The target is the C-terminal domain-containing cell wall protein of the YJL171C/Tos1 family from Xylariales fungi.

Target sequence: MRISSGLAIIAALVTHATAESNIVGPFALRITGKTDSSIDGYAWACHAGAATEGLCYTTGSGAVAGSVYEFYYNYTYDETYTYPGSISYVFSYEGENGTAVKVPSFLRLYPVWSSNVALALIPPSTSYGAPISLDFDSGLFYIAQLHDDTHWNFTAPVGEAPRNVSNFHICYQWTGGYWYRSLGWVLGYEGAAPQNPSCEPVNLGVESLAPS

Starting minibinder, 94 residues: MTAKELLDNKAGKKDLEVEDEIEIGDNIAAAFGKNGDNIVKKLIIVDDDGEGTRIYTFIGSDTESLKEYIKAVIETLDLDEDDKEELKEFVEKI

The predicted pose of the binder on its target:
Amino acid sequence: MRISSGLAIIAALVTHATAESNIVGPFALRITGKTDSSIDGYAWACHAGAATEGLCYTTGSGAVAGSVYEFYYNYTYDETYTYPGSISYVFSYEGENGTAVKVPSFLRLYPVWSSNVALALIPPSTSYGAPISLDFDSGLFYIAQLHDDTHWNFTAPVGEAPRNVSNFHICYQWTGGYWYRSLGWVLGYEGAAPQNPSCEPVNLGVESLAPS
Amino acid sequence: MTAKELLDNKAGKKDLEVEDEIEIGDNIAAAFGKNGDNIVKKLIIVDDDGEGTRIYTFIGSDTESLKEYIKAVIETLDLDEDDKEELKEFVEKI
């Protein structure tokens, strides 16, 4: 720790902080349709190239077993707030000695230039993910306190209040280098139409894994 | 305050039926146990000099998968390799 007369207050405040992390899991990621009730299944970590996984949709609940169906939720809190967390997955690769190396990696949402559908990907060896909140009562994920700027007026101090939003979709789309039915997030205001016409709105939720 | 003193005082240790715990110097302490129907709760407290105190609570019912996740997190910590190995050995005893 470095403290100088002119800067000691800021450095001392940082060095006295306590950070508390809760990590819950493993669980399955349940995918259920918001409008199409035939959509009822799970996400699995599907190869998307270059040590990157996508989140692919499958209906095989009775056959879902193994590490590609196992996810974690890592979140922090203090005495006042529970902060948005990150969905994570344990990426495994072969190290120099042929020994398996396991690294927690985090779900992110990647916008692309040609679409309003951001891809859900788990890239290699990240230290953080997209800030995603979990409603512990419903077990559903959402993104907290997003601003809809459709009607912002810079000459008046009041715009629409931020809202908790769930814009998850499953879409037939290129996911890295592969064609899958995979998880995405539709950018824009809540209810914006996806450019990709195959997208269906879904809930993304936690489901306890069967005992192994 | 030492990591052990923090571990003993933390609310996260409340409702934990402690099965084992470890101390590694003044800066690292961990405990594990059960809370209800095979839910494993593990606490790892790391007090890194200059970076503040970090407390990790792991909760899950699948002990093998959870052990692997905990060990992967330990590898990401800014600790000496000997301390990381000692923590991972502790996690394996669970």

The site has two parts. The binder's fourth strand pairs, backbone to backbone, with target A17 through G25, while its third helix lies across target I23, Y72, V90 and P104, a largely hydrophobic patch flanked by E70 and K102. All structures and outcomes here are computed predictions, not laboratory measurements. Each variant is compared with the parent sequence, the best design up to that point.

Is binding predicted to be tighter, looser or the same with the binder edit S65E?

Result: Much looser. In the helix, binder S65 hydrogen-bonds to target E70 and Y72. With glutamate, no reliable bound structure emerges, plausibly because its negative charge repels target E70.

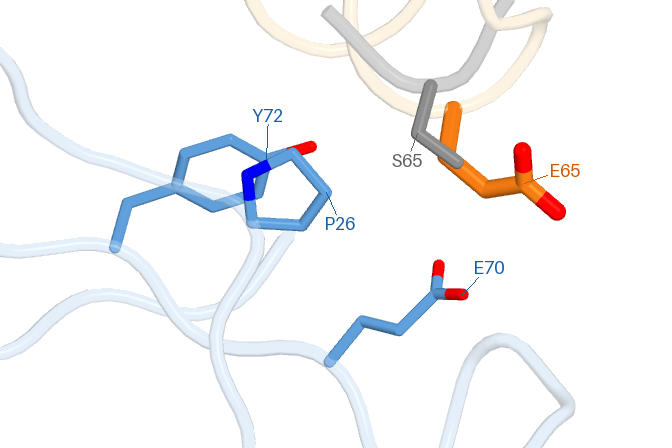
S65E near target P26, E70 and Y72, with the old side chain gray, the new one orange and target residues blue. The close-ups each come from a single predicted structure, whose polar contacts are dashed; the description keeps to bonds found in a majority of the models.

Does I59S make a stronger predicted binder, a weaker one, or no change?

Result: A stronger binder, so I59S joins the parent sequence. Either residue at this strand position makes backbone hydrogen bonds with target I23 and G25. Elsewhere, binder E68 goes from resting against target K102 to forming a salt bridge with it. That may help, but the local contacts do not explain the gain.

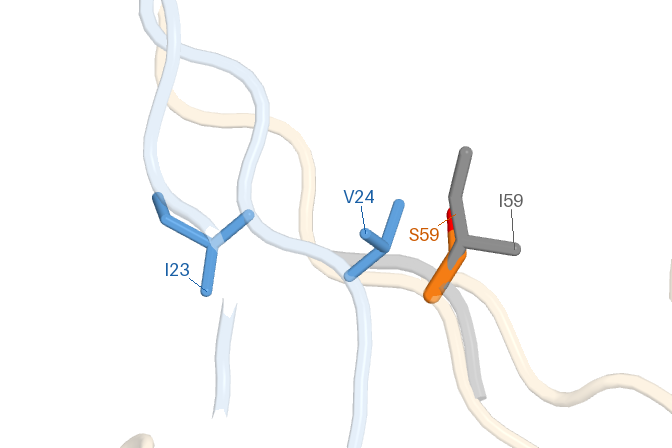
I59S beside target I23 and V24.

Is predicted binding increased, decreased or unchanged by F58H?

Result: Sharply decreased. Binder F58, in the strand, leans on target I23, whereas the more polar histidine finds no lasting partner. The binder shifts, and its T53 and I55 lose backbone bonds in the target's A17 to A19 stretch. The hydrophobic ring probably helps keep the strands aligned.

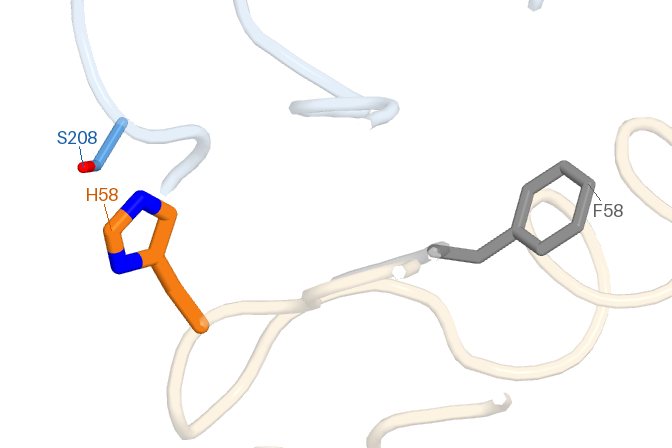
F58H with target S208, the old binder overlaid on the new pose.

What is the modelled verdict on V73N: tighter, looser or the same?

Result: Looser. Binder V73 sits in the helix against target P104, which asparagine only grazes. A polar amide is likely a poor match for proline's hydrocarbon ring.

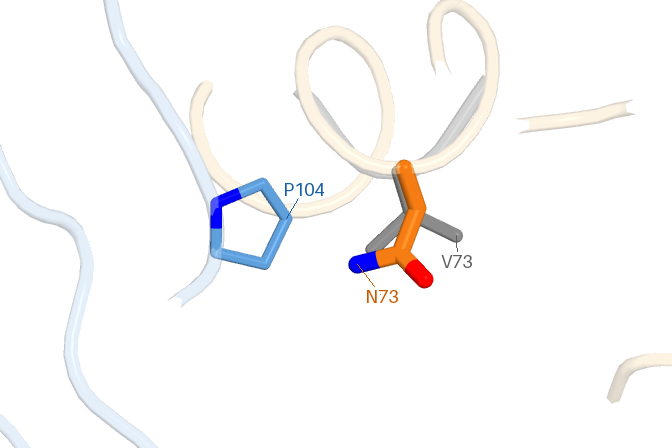
V73N beside target P104.

Where do D62N and T76I together fall: stronger binder, weaker binder or no change?

Result: A stronger predicted binder, and both edits are kept. At binder loop position 62, asparagine retains contact with target P26, removes a negative charge near E70 and adds a hydrogen bond to S212. In the helix, binder T76 touches only target P104, while isoleucine also reaches V103 and T126. Less repulsion and broader packing could both contribute, and their effects cannot be separated here.

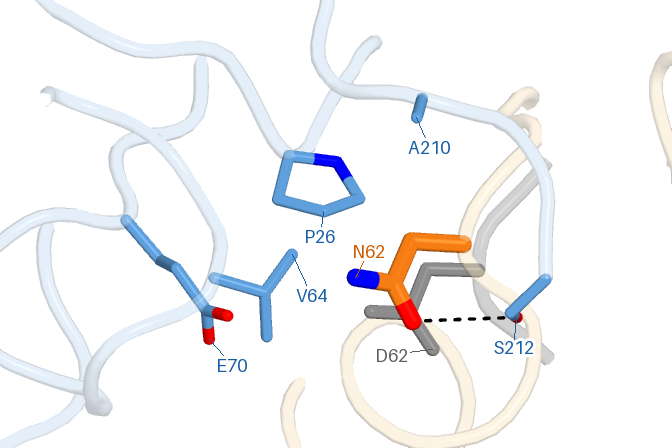
D62N among target P26, V64, E70, A210 and S212.

Does Y69I leave computed binding increased, decreased or unchanged?

Result: Greatly decreased. From the helix, binder Y69 nestles among target I23, Y72, V90 and P104 and hydrogen-bonds to S88. Isoleucine yields no dependable complex, suggesting that hydrophobicity alone cannot replace tyrosine's ring and hydroxyl.

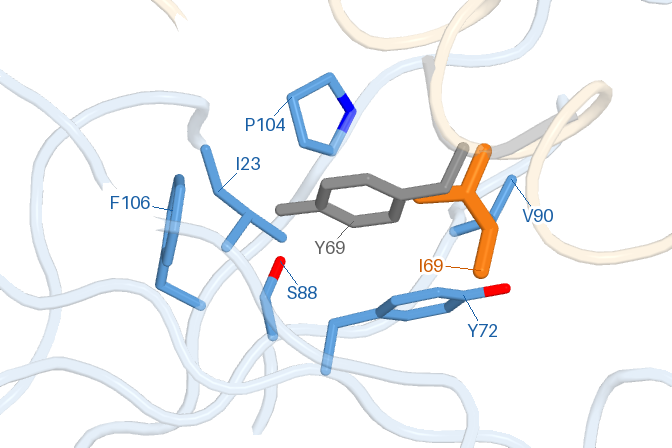
Y69I overlaid on the parent's pose, with target I23, Y72, S88, V90, P104 and F106.

Should we expect tighter, looser or the same binding from S65V with A72M?

Result: About the same, and neither helix edit is kept. Binder V65 touches target P26 and E70 but lacks serine's hydrogen bonds. Binder M72 adds target V90 and P104 to alanine's contacts with K102 and V103. Meanwhile, binder N62 gains a hydrogen bond to target A210, but binder E68 loses its salt bridge and Y69 some packing. Gains and losses may cancel.

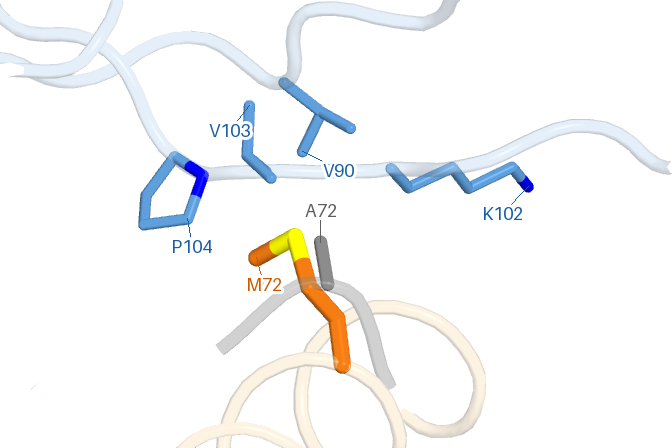
A72M with target V90, K102, V103 and P104.

How does A72E sort in the predictions: stronger binder, weaker binder or no change?

Result: A far weaker binder. Glutamate touches target K102 without forming a salt bridge and loses alanine's contact with V103. The binder moves, and its N62 and S65 part from target P26. A charge seems hard to accommodate beside this hydrophobic patch, even with a lysine nearby.

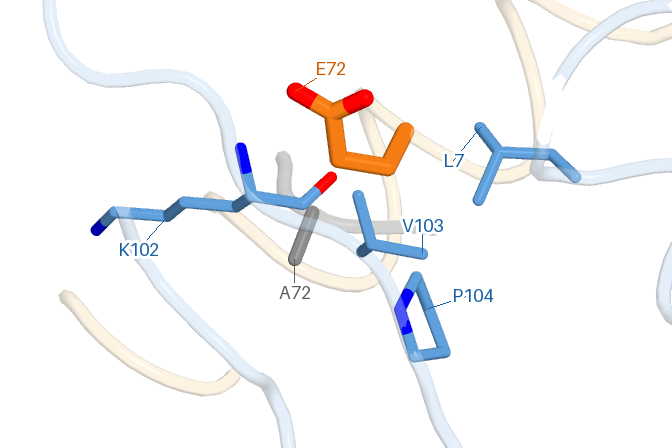
A72E with target L7, K102, V103 and P104.

With A72I, is modelled binding increased, decreased or unchanged?

Result: Decreased. Isoleucine trades target V103 for V90 and P104. However, binder K10 loses its salt bridge to target E20, binder I39 leaves target P211, and binder Y69 no longer presses against target S88. The branched side chain may disturb how the binder sits.

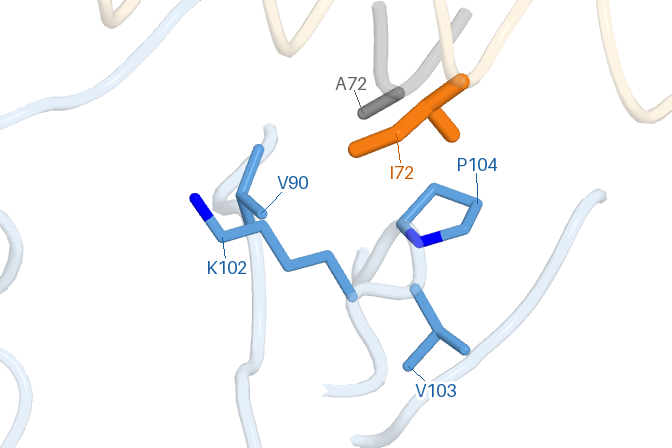
A72I with target V90, K102, V103 and P104.

Is L66V predicted to make binding tighter, looser or the same?

Result: Much looser. Binder L66, in the helix, only brushes target G25, P26 and Y72. Valine settles against P26, but binder N62 and S65 lose their own contacts with that proline. Valine's lower helix propensity may also matter, though the contacts hardly explain so large a drop.

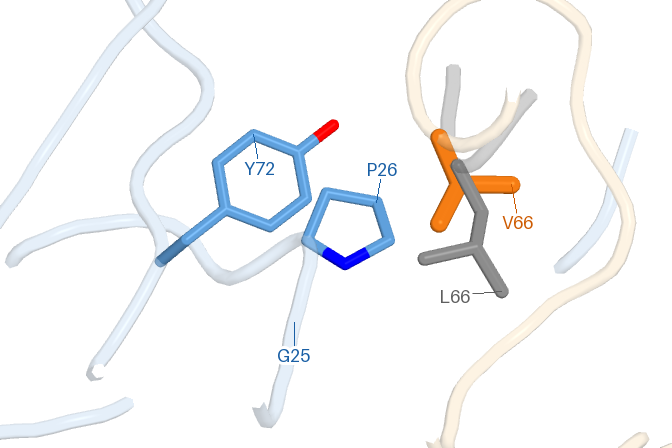
L66V near target G25, P26 and Y72.

Do E64P and Y69G together give a stronger binder, a weaker one or no change?

Result: A far weaker predicted binder, with no trustworthy placement on the target. Binder E64 has only a glancing contact with target S212, whereas glycine at 69 removes the ring that fills the hydrophobic patch. Both proline and glycine can also unsettle a helix, so neither edit takes sole blame.

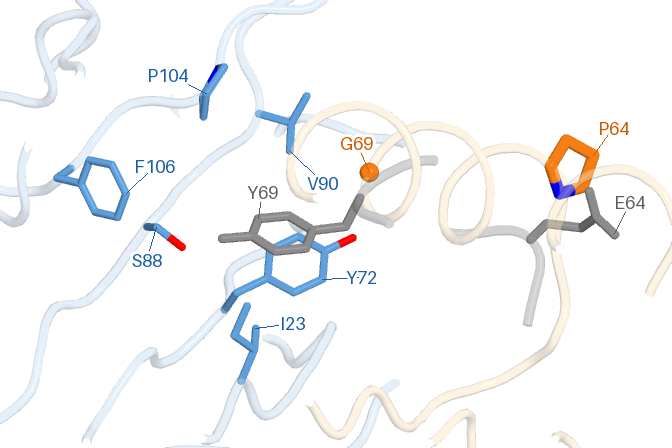
Y69G and E64P, with target I23, Y72, S88, V90, P104 and F106.

Is expected binding increased, decreased or unchanged with Y69H?

Result: Greatly decreased, again without a reliable bound structure. Histidine is aromatic and can hydrogen-bond, but it is probably too short and polar to cover the patch and reach target S88 as tyrosine does.

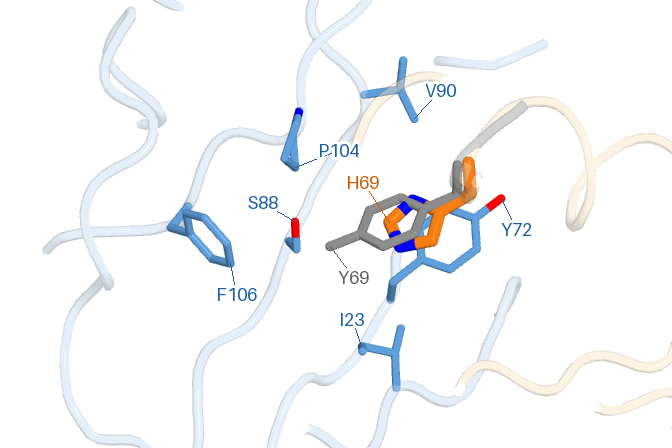
Y69H overlaid on the parent's pose, with target I23, Y72, S88, V90, P104 and F106.

What is the computed verdict on G52L: tighter, looser or the same?

Result: Tighter, and G52L enters the parent sequence. At the start of the strand, binder G52 scarcely meets target H16 and A17, while leucine lies against A17 and T18. Binder D48 and G50 gain hydrogen bonds to target H16, and binder E51 pairs with the backbone of target A17. Replacing flexible glycine plausibly steadies this end and extends the pairing.

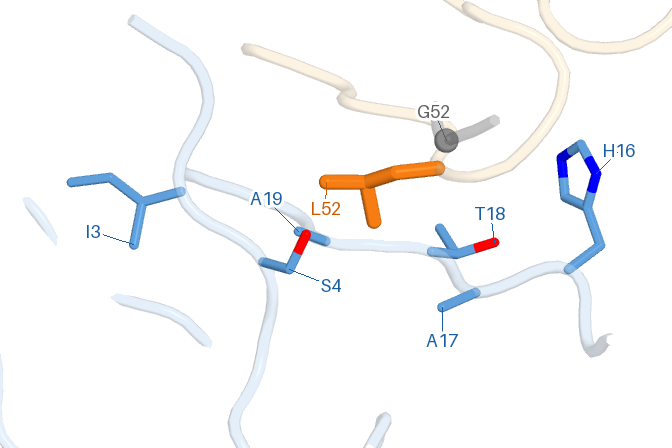
G52L with target I3, S4, H16, A17, T18 and A19.

Which bin suits G50I with Y69W: stronger binder, weaker binder or no change?

Result: A much weaker predicted binder, with no credible complex. In the parent, binder loop residue G50 bonds through its backbone to target H16, and binder Y69 hydrogen-bonds to target N74 and S88. Isoleucine may strain the loop, and tryptophan is bulkier than tyrosine and lacks its hydroxyl. Either edit could be responsible.

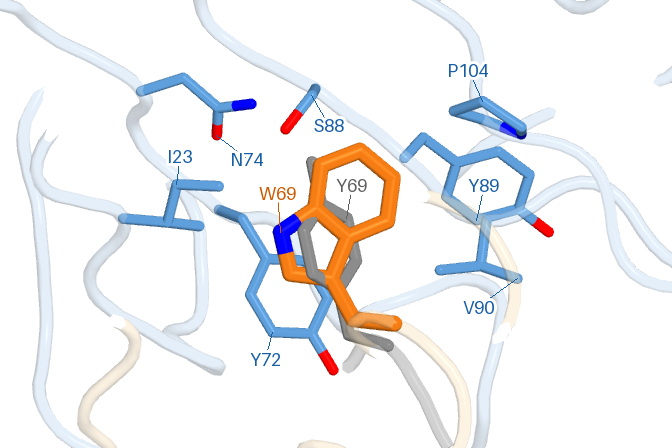
Y69W among target I23, Y72, N74, S88, Y89, V90 and P104.

Do E51Q and T53L together leave predicted binding increased, decreased or unchanged?

Result: Decreased. Binder loop position 51 and strand position 53 keep their backbone pairing, and leucine still touches target T18. However, target H16 loses its hydrogen bonds to binder T53 and G50. Removing threonine's hydroxyl is one possible cause, but the charge change at 51 cannot be excluded.

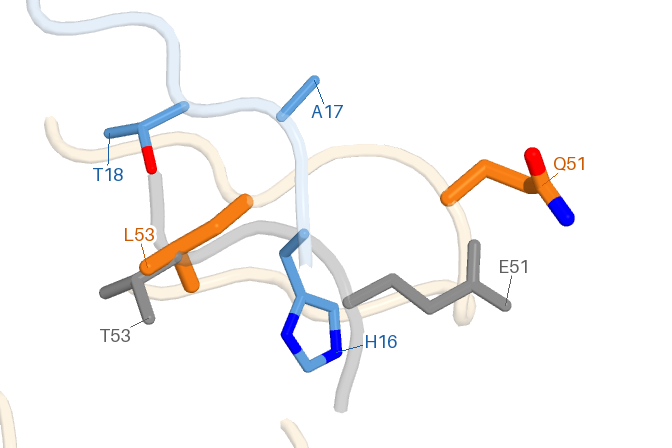
T53L and E51Q beside target H16, A17 and T18.

The best design combines I59S, D62N, T76I and G52L. It is predicted to bind far better than the start, with a confidently modelled interface.

Final sequence: MTAKELLDNKAGKKDLEVEDEIEIGDNIAAAFGKNGDNIVKKLIIVDDDGELTRIYTFSGSNTESLKEYIKAVIEILDLDEDDKEELKEFVEKI

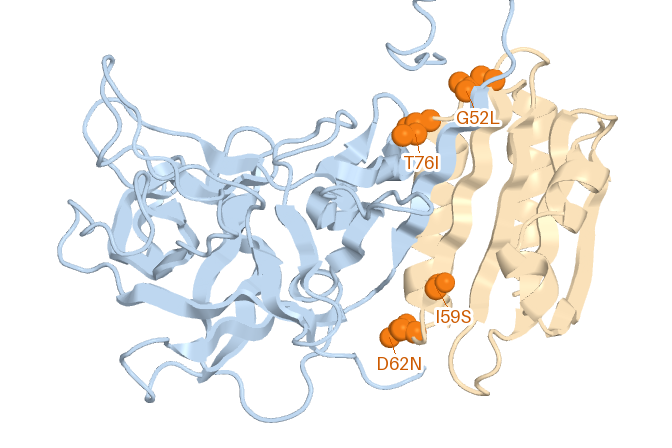
The final complex, with the target pale blue, the binder pale orange and side chains that differ from the start as orange spheres.

For this target, the predictions favor a binder whose residues 51 to 59 pair with the backbone of target A17 to G25. Along that stretch they prefer leucine over glycine at 52, a hydrophobic phenylalanine at 58 and a small serine at 59, with hydrogen bonds to target H16 preserved.

On the binder's helix, they favor tyrosine at 69, its ring on the hydrophobic patch and its hydroxyl near target N74 and S88. Around it belong an uncharged residue at 65, leucine at 66, a small alanine at 72 and a nonpolar valine at 73. Neutral N62 and hydrophobic I76 are favored as a pair.

The changes to avoid in the binder are glutamate at 65 or 72, polar replacements at 58 or 73, branching close to the backbone at 66 or 72, and every tested substitute for Y69.